User: A glutamate stands out on one helix of my target, a charged residue between an alanine and a methionine. The protein is UPF0102 protein SAMN05444391_1363 from Thermocrinis.

Target sequence: MSTSKKGRLFEELAVRYLESLGYRILCRNYHCRYSEIDIVAQDGSCLVFVEVKGSNTSCDPLEKVDKRKVQRLLACAEMFLQNHPADECRVDIIVVHKGRLSHIKGVELF

Starting nanobody, numbered sequentially rather than by an antibody scheme: QVQLVETGGGLVQPGGSLRLSCTASGFTSSIGARTWYRQAPGKQRELVAVIGLYIPNINYTDSVRGRFTISRDNTKNMVYLQMNSLKPEDTAVYYCNVRGTSSWGQGTQVTVSS

A model of the two together, with the target as the first chain:
Amino acid sequence: MSTSKKGRLFEELAVRYLESLGYRILCRNYHCRYSEIDIVAQDGSCLVFVEVKGSNTSCDPLEKVDKRKVQRLLACAEMFLQNHPADECRVDIIVVHKGRLSHIKGVELF
Amino acid sequence: QVQLVETGGGLVQPGGSLRLSCTASGFTSSIGARTWYRQAPGKQRELVAVIGLYIPNINYTDSVRGRFTISRDNTKNMVYLQMNSLKPEDTAVYYCNVRGTSSWGQGTQVTVSS
Repeated sequence: MSTSKKGRLFEELAVRYLESLGYRILCRNYHCRYSEIDIVAQDGSCLVFVEVKGSNTSCDPLEKVDKRKVQRLLACAEMFLQNHPADECRVDIIVVHKGRLSHIKGVELF
Repeated sequence: QVQLVETGGGLVQPGGSLRLSCTASGFTSSIGARTWYRQAPGKQRELVAVIGLYIPNINYTDSVRGRFTISRDNTKNMVYLQMNSLKPEDTAVYYCNVRGTSSWGQGTQVTVSS
């Protein structure tokens, strides 16, 4: 299975999981000039930017997060917020490892 | 959720300078771009300046370009508007806003008169 096909499967799992929690999926693979956001969702009135990561992620996802990738993600979130008003937002990480799914809510990436 | 406090306004003569400050809190304030708007009596709010946090851009409305400078201090989560060569038509209440939110502070009055 190719890397891009595996990534699409992880994204599908994350979407189903988020929907099972009652989140509304607004957008998948939101592309901006700087990068893309895997999933943009709403948890009630809160706008949630979701990064989906695969099986080689450490137990502490922040230790392995590429700071330049984080900055580009936040630039895309900044752009999305310009065009989609929200008074609350956060960044979540979903890690898929050996078919198991971990959801880290409200990650502070700074 | 976003809390905004503007300071630094006052009365100044034409040609004078003022520096406005904006403090923002709440998680959205760490993602959204910062803007300054102004509103003169009986007029609608108009955009003055924008500074991105992660988007590398700074923009100004034409009437202030070359006279006003927007800047930020990420360590204090503060945004500034340095206003030089002030004119009577700059008289307004100045508001900062985190772009993409509906929250506004009380604003700070700038009055330019002789």

How does the nanobody sit against that residue, Glu78?

Model: The starting design has no reliably predicted binding mode. All structures and outcomes here are computed, so they are plausible but untested by measurement. Each mutant is compared with its parent, the best design so far.

User: What is your best estimate of how Y54W, in CDR2, affects binding?

Model: It weakens it, by this estimate, so the parent stays. Neither the tyrosine nor the tryptophan version settles into a credible complex, leaving no contacts to explain the difference.

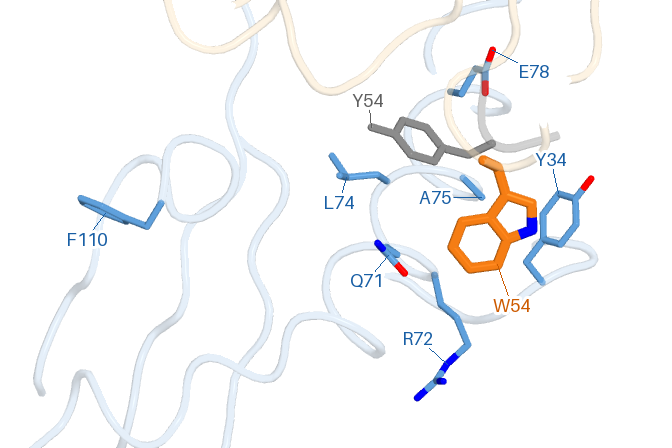
Y54W near target Gln71, Leu74, Ala75, Glu78 and Phe110, with the old side chain gray, the new one orange and target residues blue. These views use one predicted model apiece and draw its polar contacts as dashes; the text counts only contacts that most of the models share.

User: Does the CDR1 mutant T28I outperform the parent?

Model: It does, as predicted, and becomes the new parent. A defined complex now appears, with Ile28 lying against the target's Leu81, Ala86, Glu88 and Cys89. Replacing threonine's hydroxyl with hydrocarbon probably lets the loop anchor on this partly nonpolar patch.

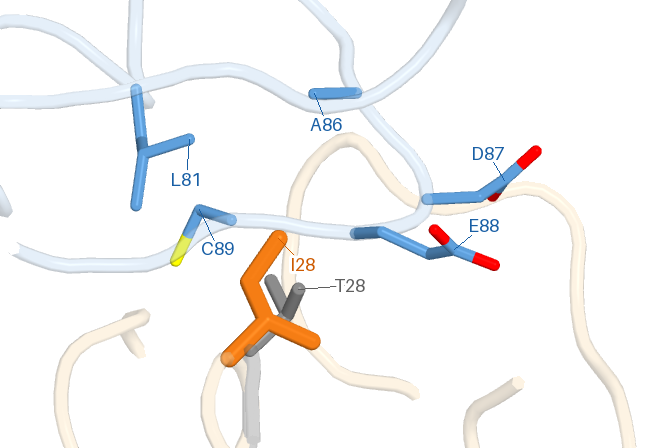
T28I with target Leu81, Ala86, Asp87, Glu88 and Cys89.

User: Can I order G32L, also in CDR1, without losing binding?

Model: No, predicted binding drops sharply. Gly32 only grazes the target's Glu78 and Leu81, and with leucine the complex becomes uncertain. There may be too little room beside the helix for a bulky side chain.

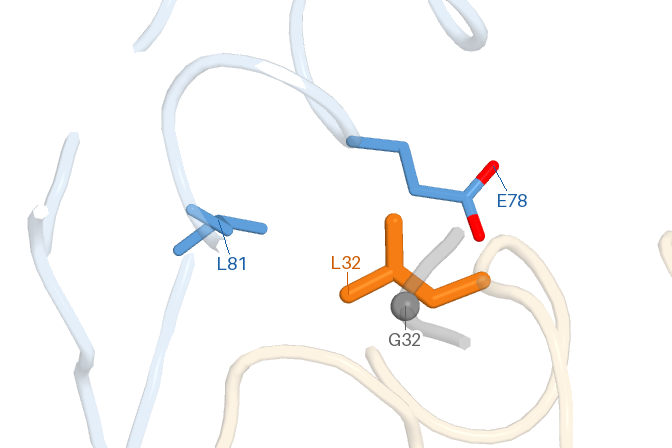
G32L with target Glu78 and Leu81.

User: Should Y54W be avoided on the parent carrying Ile28?

Model: No, here it greatly boosts predicted binding and is carried forward. Like tyrosine, Trp54 rests on the target's Gln71, Leu74, Ala75 and Phe110, with a backbone hydrogen bond to Glu78. Elsewhere, binder Ile28 gains target Asp87, Ile31 gains Ala77 and Ile55 gains Ala75, while Phe27 loses Val91.

The larger ring plausibly covers the same surface more fully. Its earlier result suggests that it helps only once CDR1 is anchored.

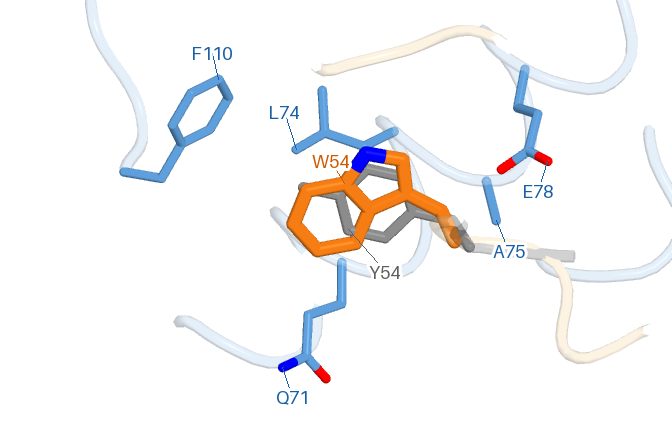
Y54W with target Gln71, Leu74, Ala75, Glu78 and Phe110.

User: Does I55N, next door, strengthen, weaken or preserve binding?

Model: It weakens it greatly, by this estimate. Ile55 nestles against the target's Tyr34, Ala75, Glu78 and Met79, and its backbone hydrogen-bonds to Glu78. The mutant has no dependable placement, probably because a polar amide is a poor replacement on this largely greasy surface.

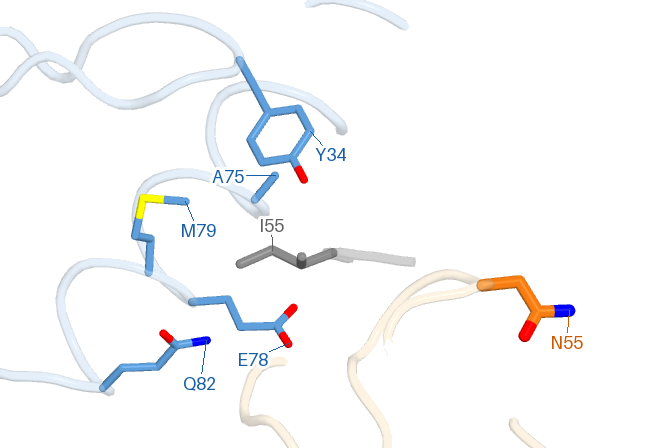
I55N laid onto the parent's pose, with target Tyr34, Ala75, Glu78 and Met79.

User: Is it correct that F27T, in CDR1, outperforms the parent?

Model: No, it is predicted to underperform badly. Phe27 lies on the target's Cys89, Arg90 and Phe110, whereas threonine just brushes Cys89. Binder Ser30 and Trp54 also lose Phe110, although Ala33 gains contact with Glu78. The ring seems to support packing beyond its own position.

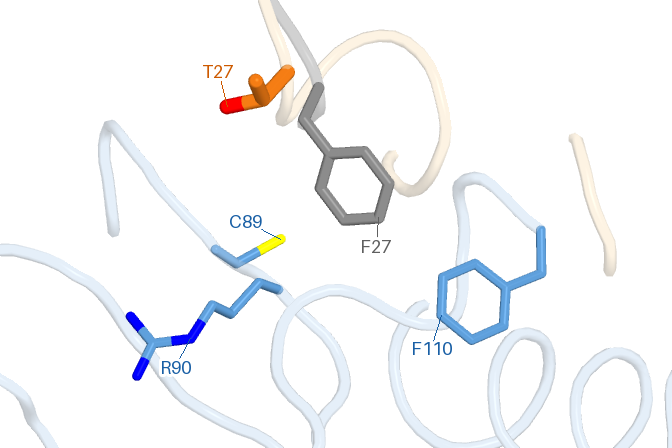
F27T with target Cys89, Arg90 and Phe110.

User: Can I safely order I31V and G32A in CDR1 together with G52S in CDR2?

Model: Yes, binding is expected to improve, and all three enter the parent. Val31 keeps isoleucine's contacts with the target's Ala77 and Leu81, trading Leu74 for Cys89. Ala32, like glycine, skims Glu78 and Leu81. Ser52 hydrogen-bonds to Glu78, which glycine hardly reaches.

Binder Phe27 also regains target Val91, while Gly100 loses a backbone hydrogen bond to Ala86. A hydroxyl suits a carboxylate, but no substitution can take the credit alone.

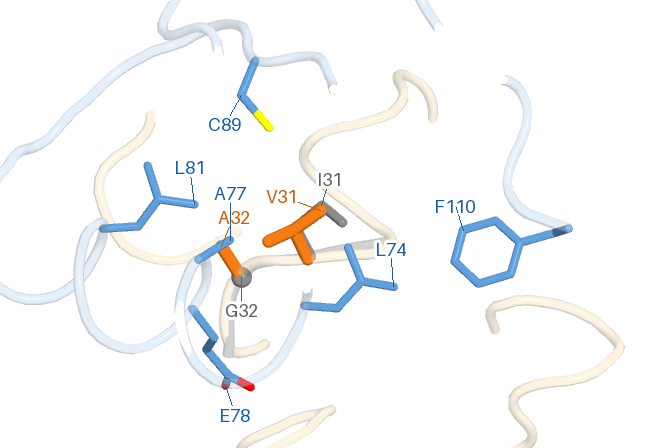
I31V and G32A with target Leu74, Ala77, Glu78, Leu81 and Cys89.

User: Should the combination of S30N, S52P and I55M be avoided?

Model: Yes, modelled binding drops steeply, and no convincing complex remains. In the parent, Ser30 touches the target's Phe110, Ser52 bonds to Glu78, and Ile55 sits by Tyr34 and Met79. Proline cannot donate a hydrogen bond and may distort CDR2, though either other substitution could contribute.

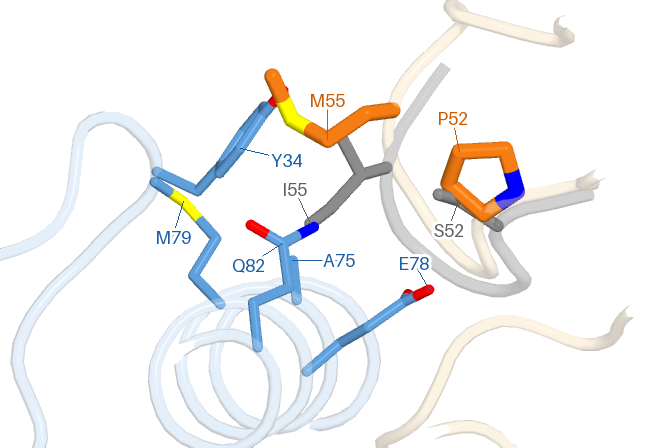
I55M and S52P laid onto the parent's pose, with target Tyr34, Ala75, Glu78 and Met79.

User: What is your estimate for A32K and W54F with R99Y in CDR3?

Model: Much weaker predicted binding, with no clear binding mode. Lysine could in principle pair with the target's Glu78, but may be too long for Ala32's place. Phenylalanine shrinks the ring at 54, and Arg99 has only a glancing contact with target Gln82 to lose. Their separate effects are unresolved here.

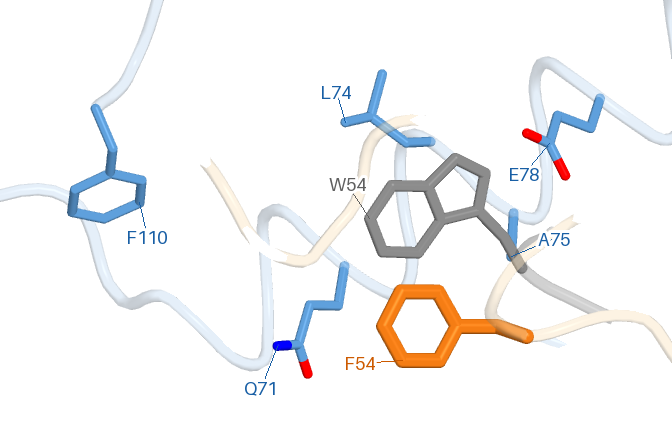
W54F with target Gln71, Leu74, Ala75, Glu78 and Phe110.

User: Does reverting position 28, with I28T, beat the current parent?

Model: No, it falls far short in the prediction. Ile28 spans the target's Leu81 and the stretch from Ala86 to Cys89, and with threonine the nanobody has no reliable placement. The later gains apparently still depend on this hydrophobic anchor.

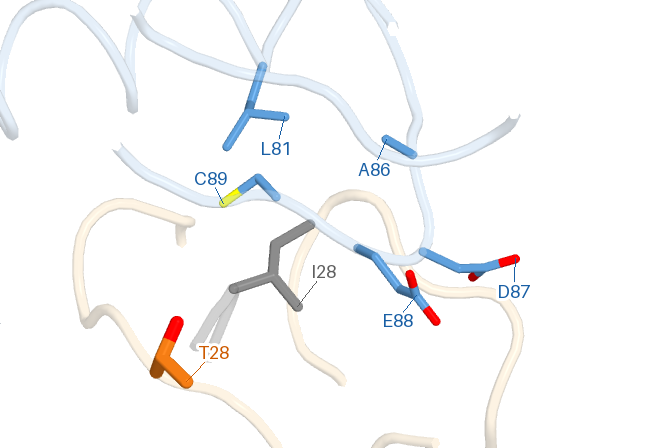
I28T laid onto the parent's pose, with target Leu81, Ala86, Asp87, Glu88 and Cys89.

User: Can I order F27T on this parent without worrying about binding?

Model: No, binding likely drops. Threonine holds the target's Cys89 but gives up phenylalanine's contacts with Arg90, Val91 and Phe110. The computed penalty is milder than before, yet the short side chain again seems unable to bridge the strand and Phe110.

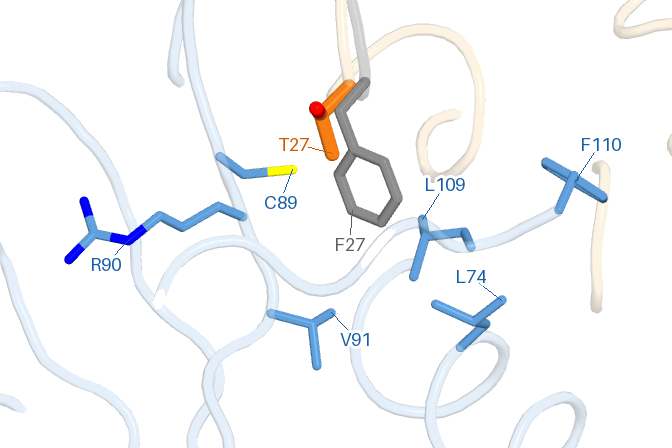
F27T with target Cys89, Arg90, Val91 and Phe110.

User: Should L53I, in CDR2, be avoided?

Model: Not necessarily; it is predicted to be about neutral, and the parent keeps leucine. Both residues hydrogen-bond to the target's Glu78 through the backbone, which probably explains why this modest change of shape matters little.

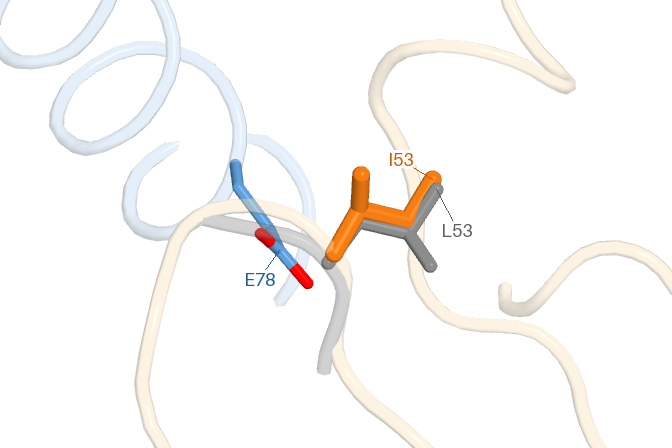
L53I with target Glu78.

User: Would V31Y strengthen, weaken or preserve binding?

Model: It weakens it considerably, by this estimate. Val31 fits against the target's Ala77, Leu81 and Cys89, while tyrosine keeps only Leu81 and the nanobody docks differently. A space that accepts valine or isoleucine appears too tight for this ring.

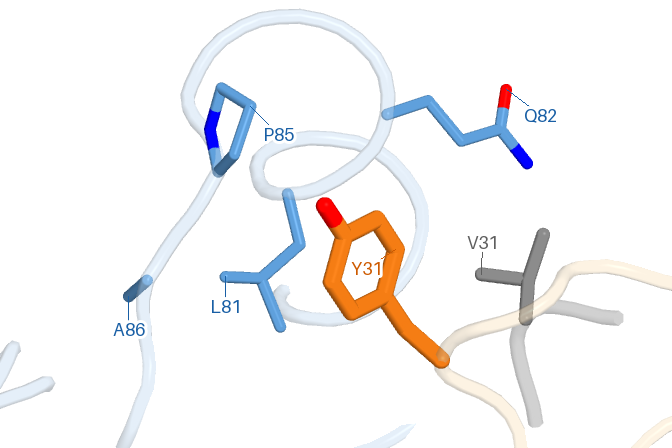
V31Y with the parent laid onto the mutant's pose, showing target Leu81, Gln82, Pro85 and Ala86.

User: Is it correct that W54F alone outperforms the parent?

Model: No, it underperforms in the model. Phenylalanine keeps the target's Leu74 and Ala75 and the backbone bond to Glu78, but loses Gln71 and Phe110. Binder Gly100 recovers its backbone bond to Ala86, apparently too little compensation. Tryptophan's reach seems to count, as well as its aromatic character.

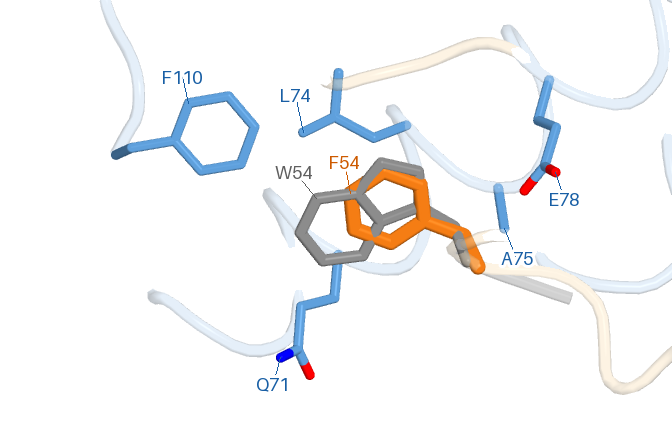
W54F with target Gln71, Leu74, Ala75, Glu78 and Phe110.

User: Can I order I28T, A32G and W54F together without losing binding?

Model: No, expected binding falls heavily and the complex is ill-defined. The substitutions shrink side chains that meet the target around Leu81, Glu78 and Leu74. I28T and W54F are each unfavorable alone, so this says little about glycine at 32.

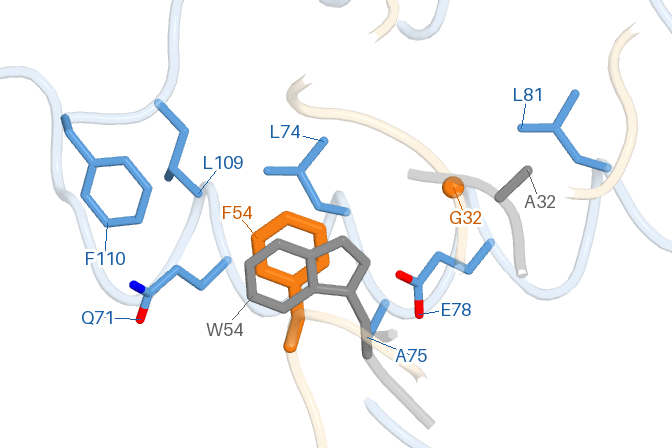
W54F and A32G with target Gln71, Leu74, Ala75, Glu78, Leu81 and Phe110.

User: Should I avoid I28T combined with A32L and S52M?

Model: Yes, computed binding is far poorer, with no trustworthy arrangement of the chains. The mutant gives up both the Ile28 anchor and the hydroxyl that bonds to target Glu78, and leucine may crowd the helix. I28T alone has a similar effect, so methionine's share is unknown.

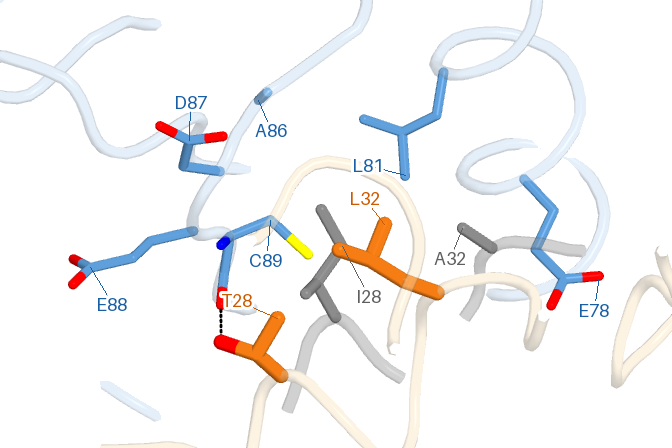
I28T and A32L with target Glu78, Leu81, Ala86, Glu88 and Cys89.

User: What is your best estimate for P56V, in CDR2?

Model: Greatly weakened binding, by this estimate. Pro56 leans on the target's Tyr34, and the valine mutant finds no well-defined position. Valine is also nonpolar, so the contact alone does not explain this. Proline's rigidity may hold the preceding residues in shape around Glu78.

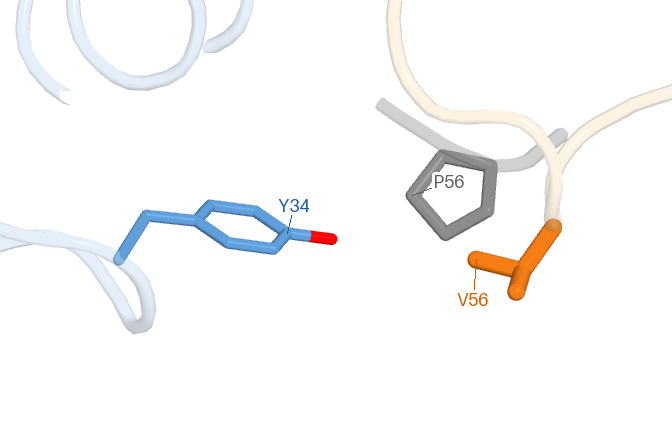
P56V laid onto the parent's pose, with target Tyr34.

User: Which design is best overall, and what does this target want?

Model: The best carries T28I, I31V, G32A, G52S and Y54W. It has a confidently modelled interface and is predicted to bind far better than the start.

Its sequence: QVQLVETGGGLVQPGGSLRLSCTASGFISSVAARTWYRQAPGKQRELVAVISLWIPNINYTDSVRGRFTISRDNTKNMVYLQMNSLKPEDTAVYYCNVRGTSSWGQGTQVTVSS

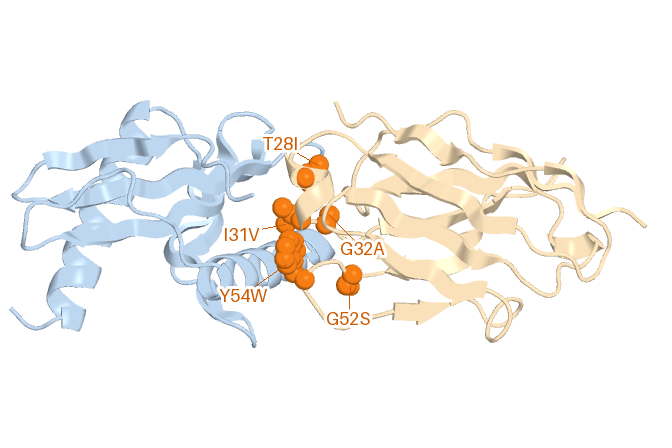
The final complex, with the target pale blue, the binder pale orange and side chains that differ from the start as orange spheres.

The predictions favor hydrogen bonds to the target's Glu78, surrounded by hydrophobic packing. The binder supplies those bonds through Ser52 and the backbones of Ala33, Leu53, Trp54 and Ile55. In CDR3, Thr101 touches target Asp87 and Ser102 hydrogen-bonds to it, though neither position is varied.

In CDR1, the favored residues are aromatic Phe27 across the target's strand and Phe110, hydrophobic Ile28 by Leu81 and Cys89, a compact aliphatic residue at 31 and a tiny one at 32. In CDR2, they are broad Trp54 reaching from Gln71 to Phe110, nonpolar Ile55 by Met79 and rigid Pro56 against Tyr34, while 53 accepts leucine or isoleucine.

The predictions argue against small polar residues at 27, 28 or 55, a large ring at 31, bulk at 32, a smaller ring at 54 and replacing Pro56 with valine.